User: The target is serine O-acetyltransferase from Ruegeria arenilitoris: MTDAIENKSQQRPETAFRVFLDDWRRHRPSGIRVMWALSVYRFGRFAAKRQVWLFRKVLGFIYTTIQPTSALLGGLYLERSTKVGEEPHFMHGGNIQINPGSVIGNRVGIMHGVTLGTGPHRENQQRITPVIGDDCFLGCNCSILGGVTIGDRSVVSANSLVISDVPPDSVAIGVPAKVVPKTLFGATK

The starting binder is a nanobody: QVQLVESGGGSVQAGGSLRLSCAASGKTGSIYNLGWFRQAPGKEREGVAALRWSSGKAYYADSVKGRFTVSLDNAKNTVYLQMNSLKPEDTALYYCAAFDKLSPEDDYYNLQLYWGQGTQVTVSA

Backbone model:
Amino acid sequence: MTDAIENKSQQRPETAFRVFLDDWRRHRPSGIRVMWALSVYRFGRFAAKRQVWLFRKVLGFIYTTIQPTSALLGGLYLERSTKVGEEPHFMHGGNIQINPGSVIGNRVGIMHGVTLGTGPHRENQQRITPVIGDDCFLGCNCSILGGVTIGDRSVVSANSLVISDVPPDSVAIGVPAKVVPKTLFGATK
Amino acid sequence: QVQLVESGGGSVQAGGSLRLSCAASGKTGSIYNLGWFRQAPGKEREGVAALRWSSGKAYYADSVKGRFTVSLDNAKNTVYLQMNSLKPEDTALYYCAAFDKLSPEDDYYNLQLYWGQGTQVTVSA
């Protein structure tokens, strides 16, 4: 599962510049503050990948200096080591907390107030942070905690607490969240 | 808010039928779906069937499709779950649940969930 999600997020040939432009197109016009936070994130990843030691170090210092403005101005706490796939859509910026150990797939929509964090460690579970599949939607003020997997095309409804795995094509609702197939809401896919 | 009261649970032999009722009261105008969940001993609570409040259209989990029927009595704000051809594996505590819209424009990704108290269904072999 982790390998399939990671491979899926790596299938597209992306340059740093094209990814940057795509982020800006998706968040225009209502998301200038979130676009700043995403730009800082993308710059940080670019900086970390430089082969020339001095260049990497100088750019890394610049990143470290500007990174706090992502939370202050953009309302998005997203550290450069976090694995985020293509075409993320952060809606309505504000208090979005993403633990760096999290993995976020392609085309994931994330509303304001979303927390991806650690949770209770379960026996035989090596991960302590979430993995979010492709084409998921994370509703406002939801919390996804621990080494849980949110399957592809699933929805976490607003104000929900997810502490167990969510299969693909499902909706998670409530505190703690209960999982229902999308078909119970009339959705086929 | 919305209050839900289930009734109709009981014991039957395999192959039998039961009808559960869920009466909704309070602010029912914002309900998106009203549905049924069940929780067998030692298992997670799972969705069984749901009814779209505005249209009366019913939706079913694969495990019960063809055996269970959901219907709505608008005059009584009551949803019924007719359970036919019951199997021992249908034994569970059945809950009525309301999926309430947070605003008029919302869909299944912005809902709030309210629970009833549950009613026991026991199917003996």

Where do they meet?

Advisor: The site on the target spans helical residues T183, L184 and F185, a strand surface carrying I173, K178 and V180, and loop residues including F137, V155, S157 and A158. All three nanobody CDRs and part of the framework reach it. Numbering runs sequentially along each chain, without an antibody scheme. Every structure and binding effect here is computed rather than measured.

User: The first step is Y59->F, in the binder's CDR2. What happens?

Advisor: It is predicted to be neutral, so the starting design remains the running best. Y59 lies against target T183, L184, F185 and G186, and phenylalanine keeps all but T183. The hydroxyl therefore seems dispensable.

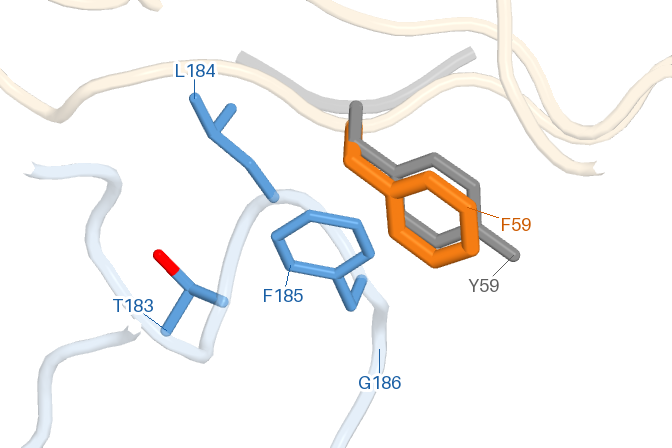
Y59->F beside target T183, L184, F185 and G186, with the old side chain gray, the new one orange and target residues blue. Throughout, dashed lines are the polar contacts of just the one model drawn; the description keeps to bonds found in a majority of the models.

User: What about L102->I in CDR3?

Advisor: This ranks about level with the running best and is not kept. Leucine only grazes target A158, and isoleucine brushes A158 and N159. With so little contact, moving a branch point probably matters little.

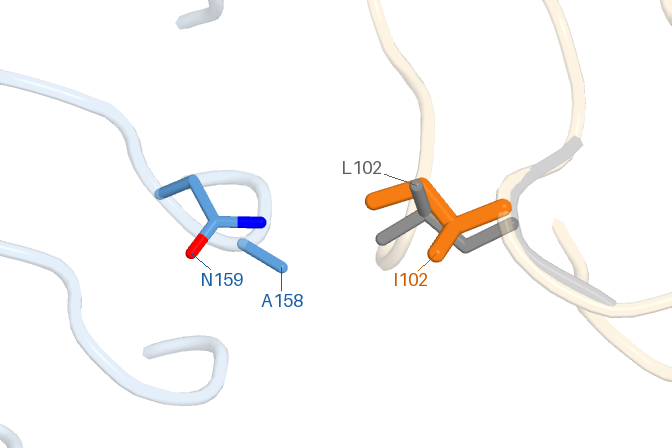
L102->I with target A158 and N159.

User: And A50->E in CDR2?

Advisor: It is predicted to be strongly deleterious and is discarded. The alanine methyl rests against target L184, whereas the glutamate variant cannot be placed reliably. A longer, charged side chain plausibly fits badly beside that leucine and is costly to strip of water.

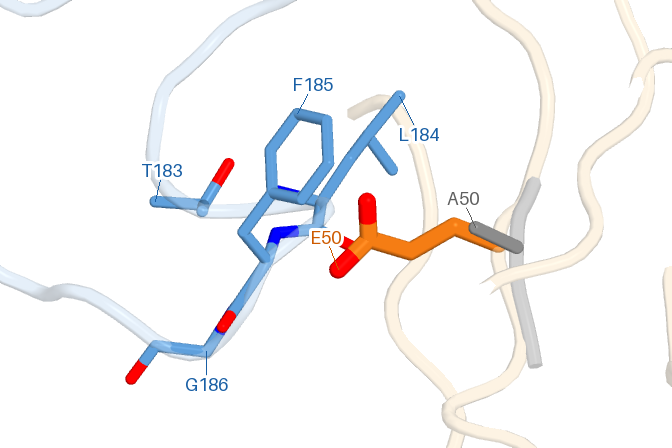
A50->E overlaid on the earlier design's pose, near target T183, L184, F185 and G186.

User: How do L102->F and Y108->S do together in CDR3?

Advisor: The pair ranks worse and is dropped. Binder Y108 covers target V155, K182, F185 and A187, while L102 is peripheral. The variant's binding mode is uncertain. Serine may leave a largely nonpolar patch uncovered, but the two mutations' effects cannot be separated.

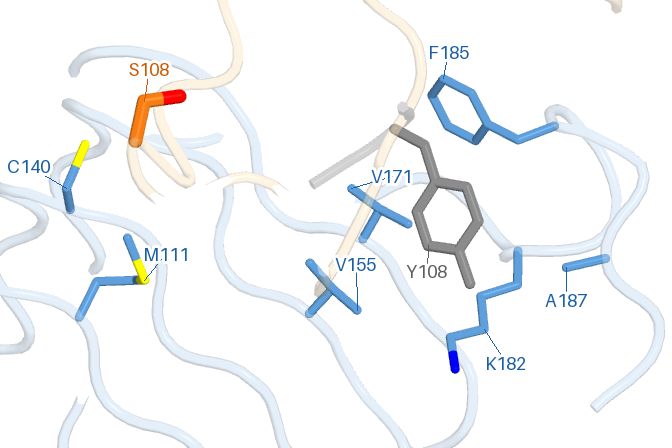
Y108->S overlaid on the earlier design's pose, near target V155, V171, K182, F185 and A187.

User: What comes of A50->G with Y59->R in CDR2?

Advisor: Together they are predicted to impair binding, so neither is kept. Both original residues touch target L184, and no dependable arrangement emerges for their replacements. Glycine removes a methyl and arginine trades an aromatic ring for a flexible, charged chain, so either could loosen the packing around the helix.

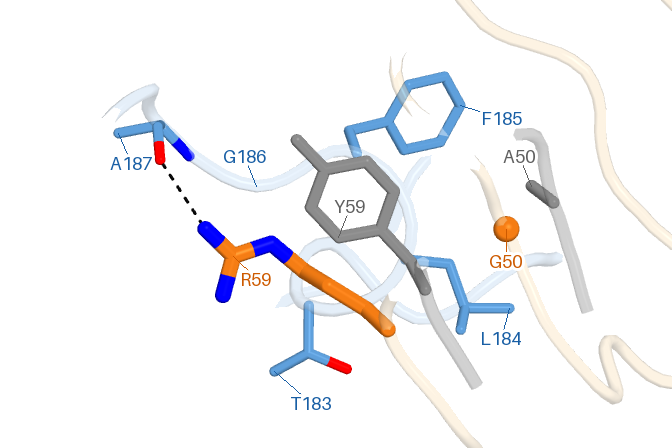
Y59->R and A50->G with target T183, L184, F185, G186 and A187.

User: What does N33->Q do in CDR1?

Advisor: It is predicted to be beneficial and becomes the running best. Asparagine hydrogen-bonds to the backbone of target L184. Glutamine keeps that bond and also leans against target F185, although binder Y108 loses touch with target A187. The extra methylene seems to add packing while preserving the amide's role.

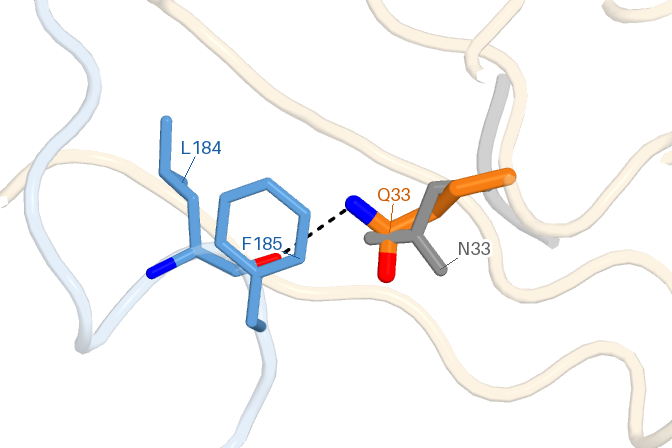
N33->Q with target L184 and F185.

User: Next is R52->G in CDR2 with N110->D in CDR3.

Advisor: This variant is far inferior by the score, and the running best stands. Binder R52 hydrogen-bonds to the backbone of target F185, and N110 sits against target A158. Glycine cannot supply a side-chain bond, and aspartate adds a charge beside the target loop. Either might be responsible, and the modelled complex is too uncertain to say which.

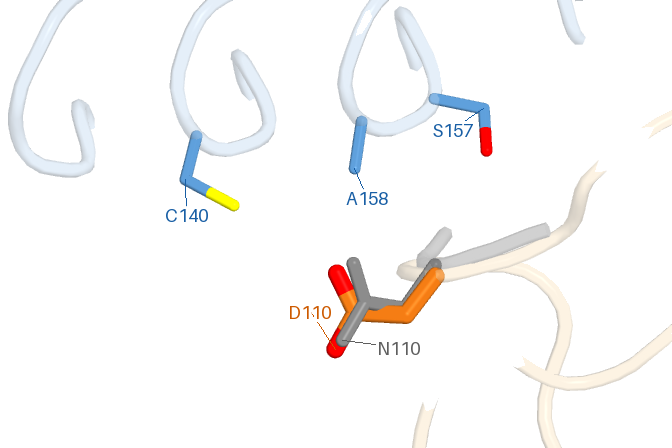
N110->D with target C140, S157 and A158.

User: How about L102->Y?

Advisor: The prediction is neutral, so leucine stays. In the running best it lightly touches target A158 and N159. Tyrosine makes a hydrogen bond to N159, but binder L111 loses its contact with target F185. These may offset each other, or a bond at the rim may be worth little when water competes for it.

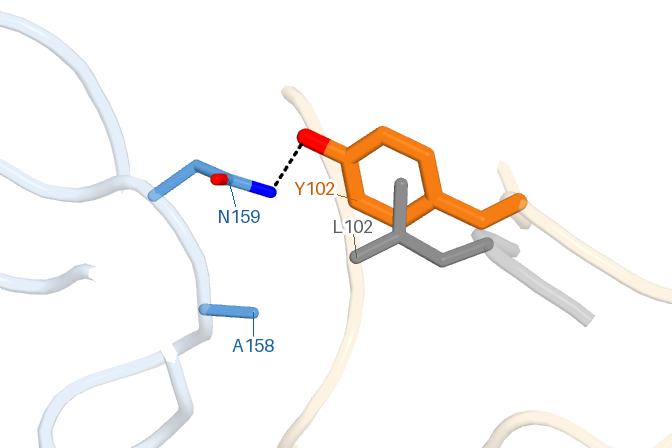
L102->Y with target A158 and N159.

User: And Y108->G?

Advisor: It ranks worse and is set aside. The tyrosine now contacts target V155, V171, K182 and F185, while the glycine variant has no trustworthy placement. Removing the side chain probably exposes this patch and makes CDR3 more flexible.

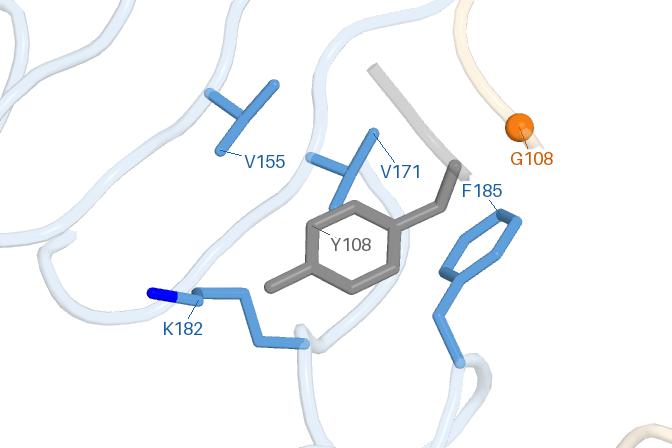
Y108->G with target V155, V171, K182 and F185.

User: What is the effect of Y59->W?

Advisor: Tryptophan is predicted to impair binding, so tyrosine remains. Y59 fits against target L184, F185 and G186, but where the variant sits is unclear. Since phenylalanine is tolerated, the position may suit a single ring, with indole too bulky or wrongly shaped.

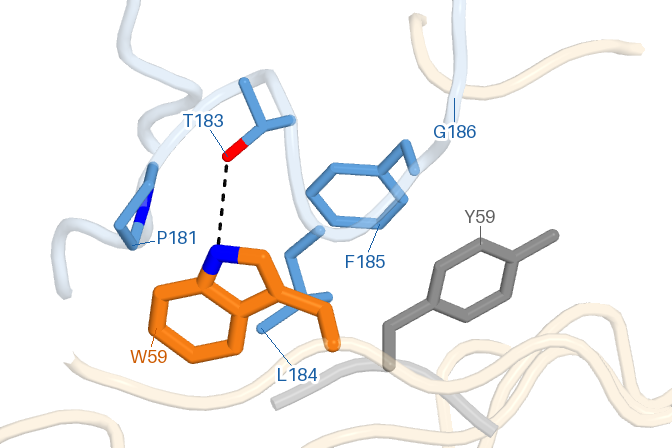
Y59->W with target P181, T183, L184, F185 and G186.

User: What about F99->L with L113->E, both in CDR3?

Advisor: The combination ranks far worse and is not carried forward. Binder F99 nestles among target I173, V180 and F185, and L113 also meets I173. The variant yields no reliable complex. Losing a ring and bringing a charge to this hydrophobic cluster could both hurt, though neither mutation is tested alone.

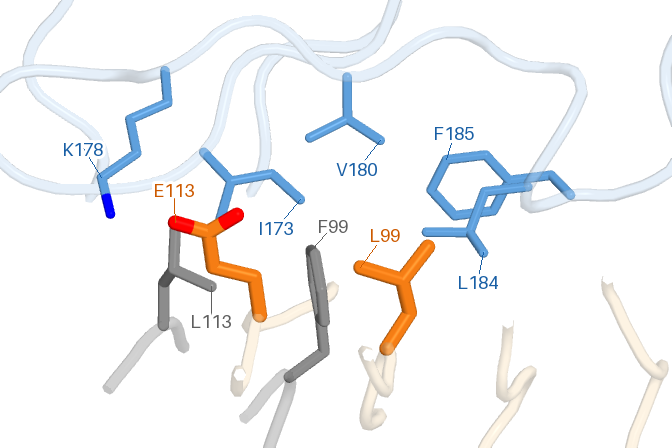
F99->L and L113->E with target I173, K178, V180, L184 and F185.

User: How does Y108->I fare?

Advisor: It is superior by the score and joins Q33 in the running best. Isoleucine gives up tyrosine's contacts with target V171 and K182 but keeps V155 and F185, and a backbone hydrogen bond links it to target S157. Binder L111 also gains contact with target I173. A compact hydrophobic side chain may let CDR3 settle more closely while still covering the patch that glycine would leave bare.

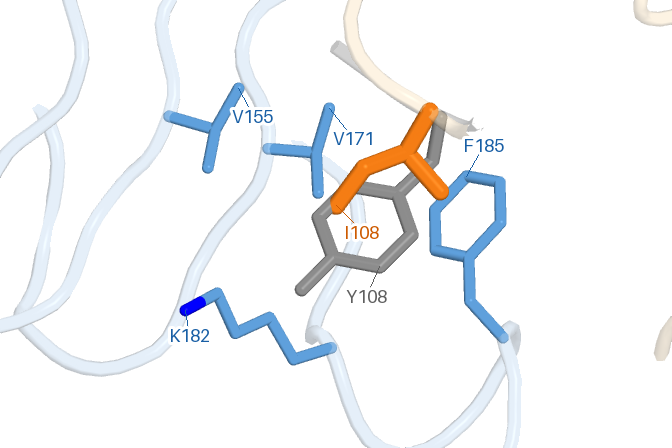
Y108->I with target V155, V171, K182 and F185.

User: And G29->D in CDR1 with F99->Y in CDR3?

Advisor: The pair is predicted to improve binding, and both enter the running best. Binder position 29 has no persistent target contact before or after. Y99 retains phenylalanine's contacts with target I173, V180 and F185, and binder L113 newly reaches target K178. The cluster appears to accommodate a hydroxyl, but these contacts do not clearly explain the gain, and neither mutation can be credited alone.

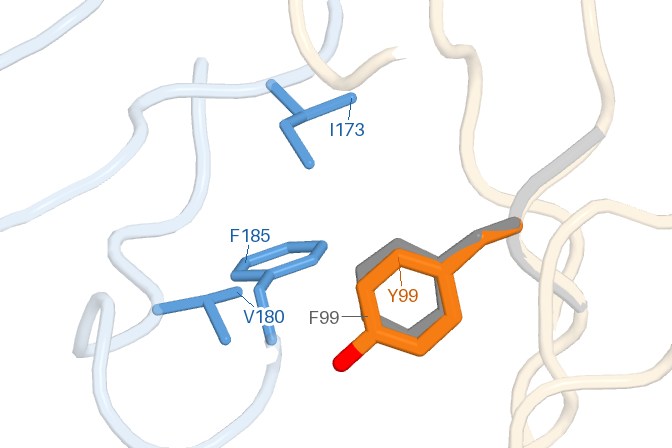
F99->Y with target I173, V180 and F185.

User: What happens with I108->Q?

Advisor: Glutamine is predicted to be strongly deleterious, so isoleucine stays. I108 rests on target V155 and F185 and has the backbone bond to S157, whereas the variant's contacts cannot be assigned with confidence. The two side chains are similar in size, which suggests that a polar amide is a poor match for this nonpolar surface.

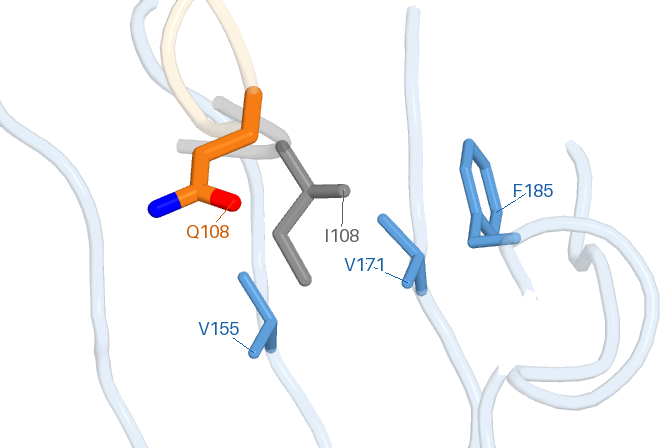
I108->Q overlaid on the earlier design's pose, near target V155, V171 and F185.

User: And I108->V with N110->P?

Advisor: That ranks far worse, leaving the running best unchanged. Binder I108 meets target V155, F185 and S157, while N110 only skims target C140, S157 and A158. The variant's position is unresolved. Valine may fill the space less well, and proline, which restricts the backbone and lacks an amide hydrogen, may distort a stretch of CDR3 that hydrogen-bonds to the target. This step cannot distinguish those explanations.

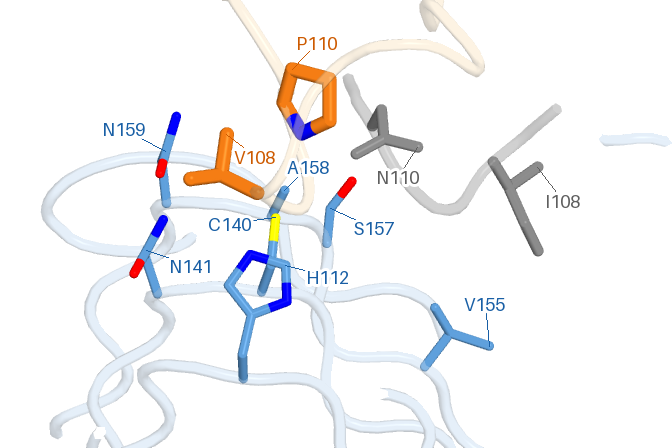
I108->V and N110->P overlaid on the earlier design's pose, near target C140, V155, S157, A158 and N159.

User: Which design is best overall?

Advisor: The one carrying G29->D, N33->Q, F99->Y and Y108->I. It ranks far better than the start, and its predicted interface is moderately confident.

Its sequence is: QVQLVESGGGSVQAGGSLRLSCAASGKTDSIYQLGWFRQAPGKEREGVAALRWSSGKAYYADSVKGRFTVSLDNAKNTVYLQMNSLKPEDTALYYCAAYDKLSPEDDIYNLQLYWGQGTQVTVSA

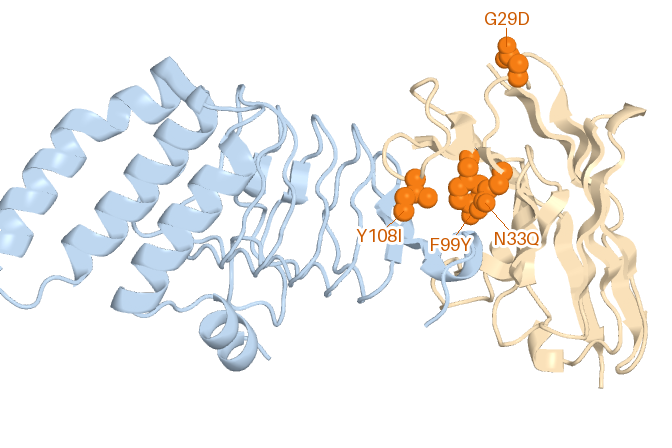
The whole final complex, with the target pale blue, the binder pale orange and side chains that differ from the start as orange spheres.

User: What does this target want from a binder?

Advisor: The predictions favor enclosing target F185, here with binder Y32, Q33, Y59, Y99, I108 and L111. They favor glutamine at binder position 33, a single aromatic ring at 59 and isoleucine at 108. The best design also keeps a small residue at 50 and an aromatic one at 99.

Along the target's strands, binder F37, Y99, L111, L113 and W115 supply hydrophobic side chains against I173, V180 and K178. Hydrogen bonds hold the edges: binder Q33 and R52 reach the backbone of target L184 and F185, while binder I108, Y109 and L111 engage target S157, with Y109 also bonding to A158. Binder position 102 tolerates leucine, isoleucine or tyrosine.

The predictions argue against glutamate at binder position 50, tryptophan at 59, and glycine or glutamine at 108. Losing R52, placing a charge at 59, 110 or 113, and putting proline at 110 also warrant caution, although that evidence comes only from paired mutations.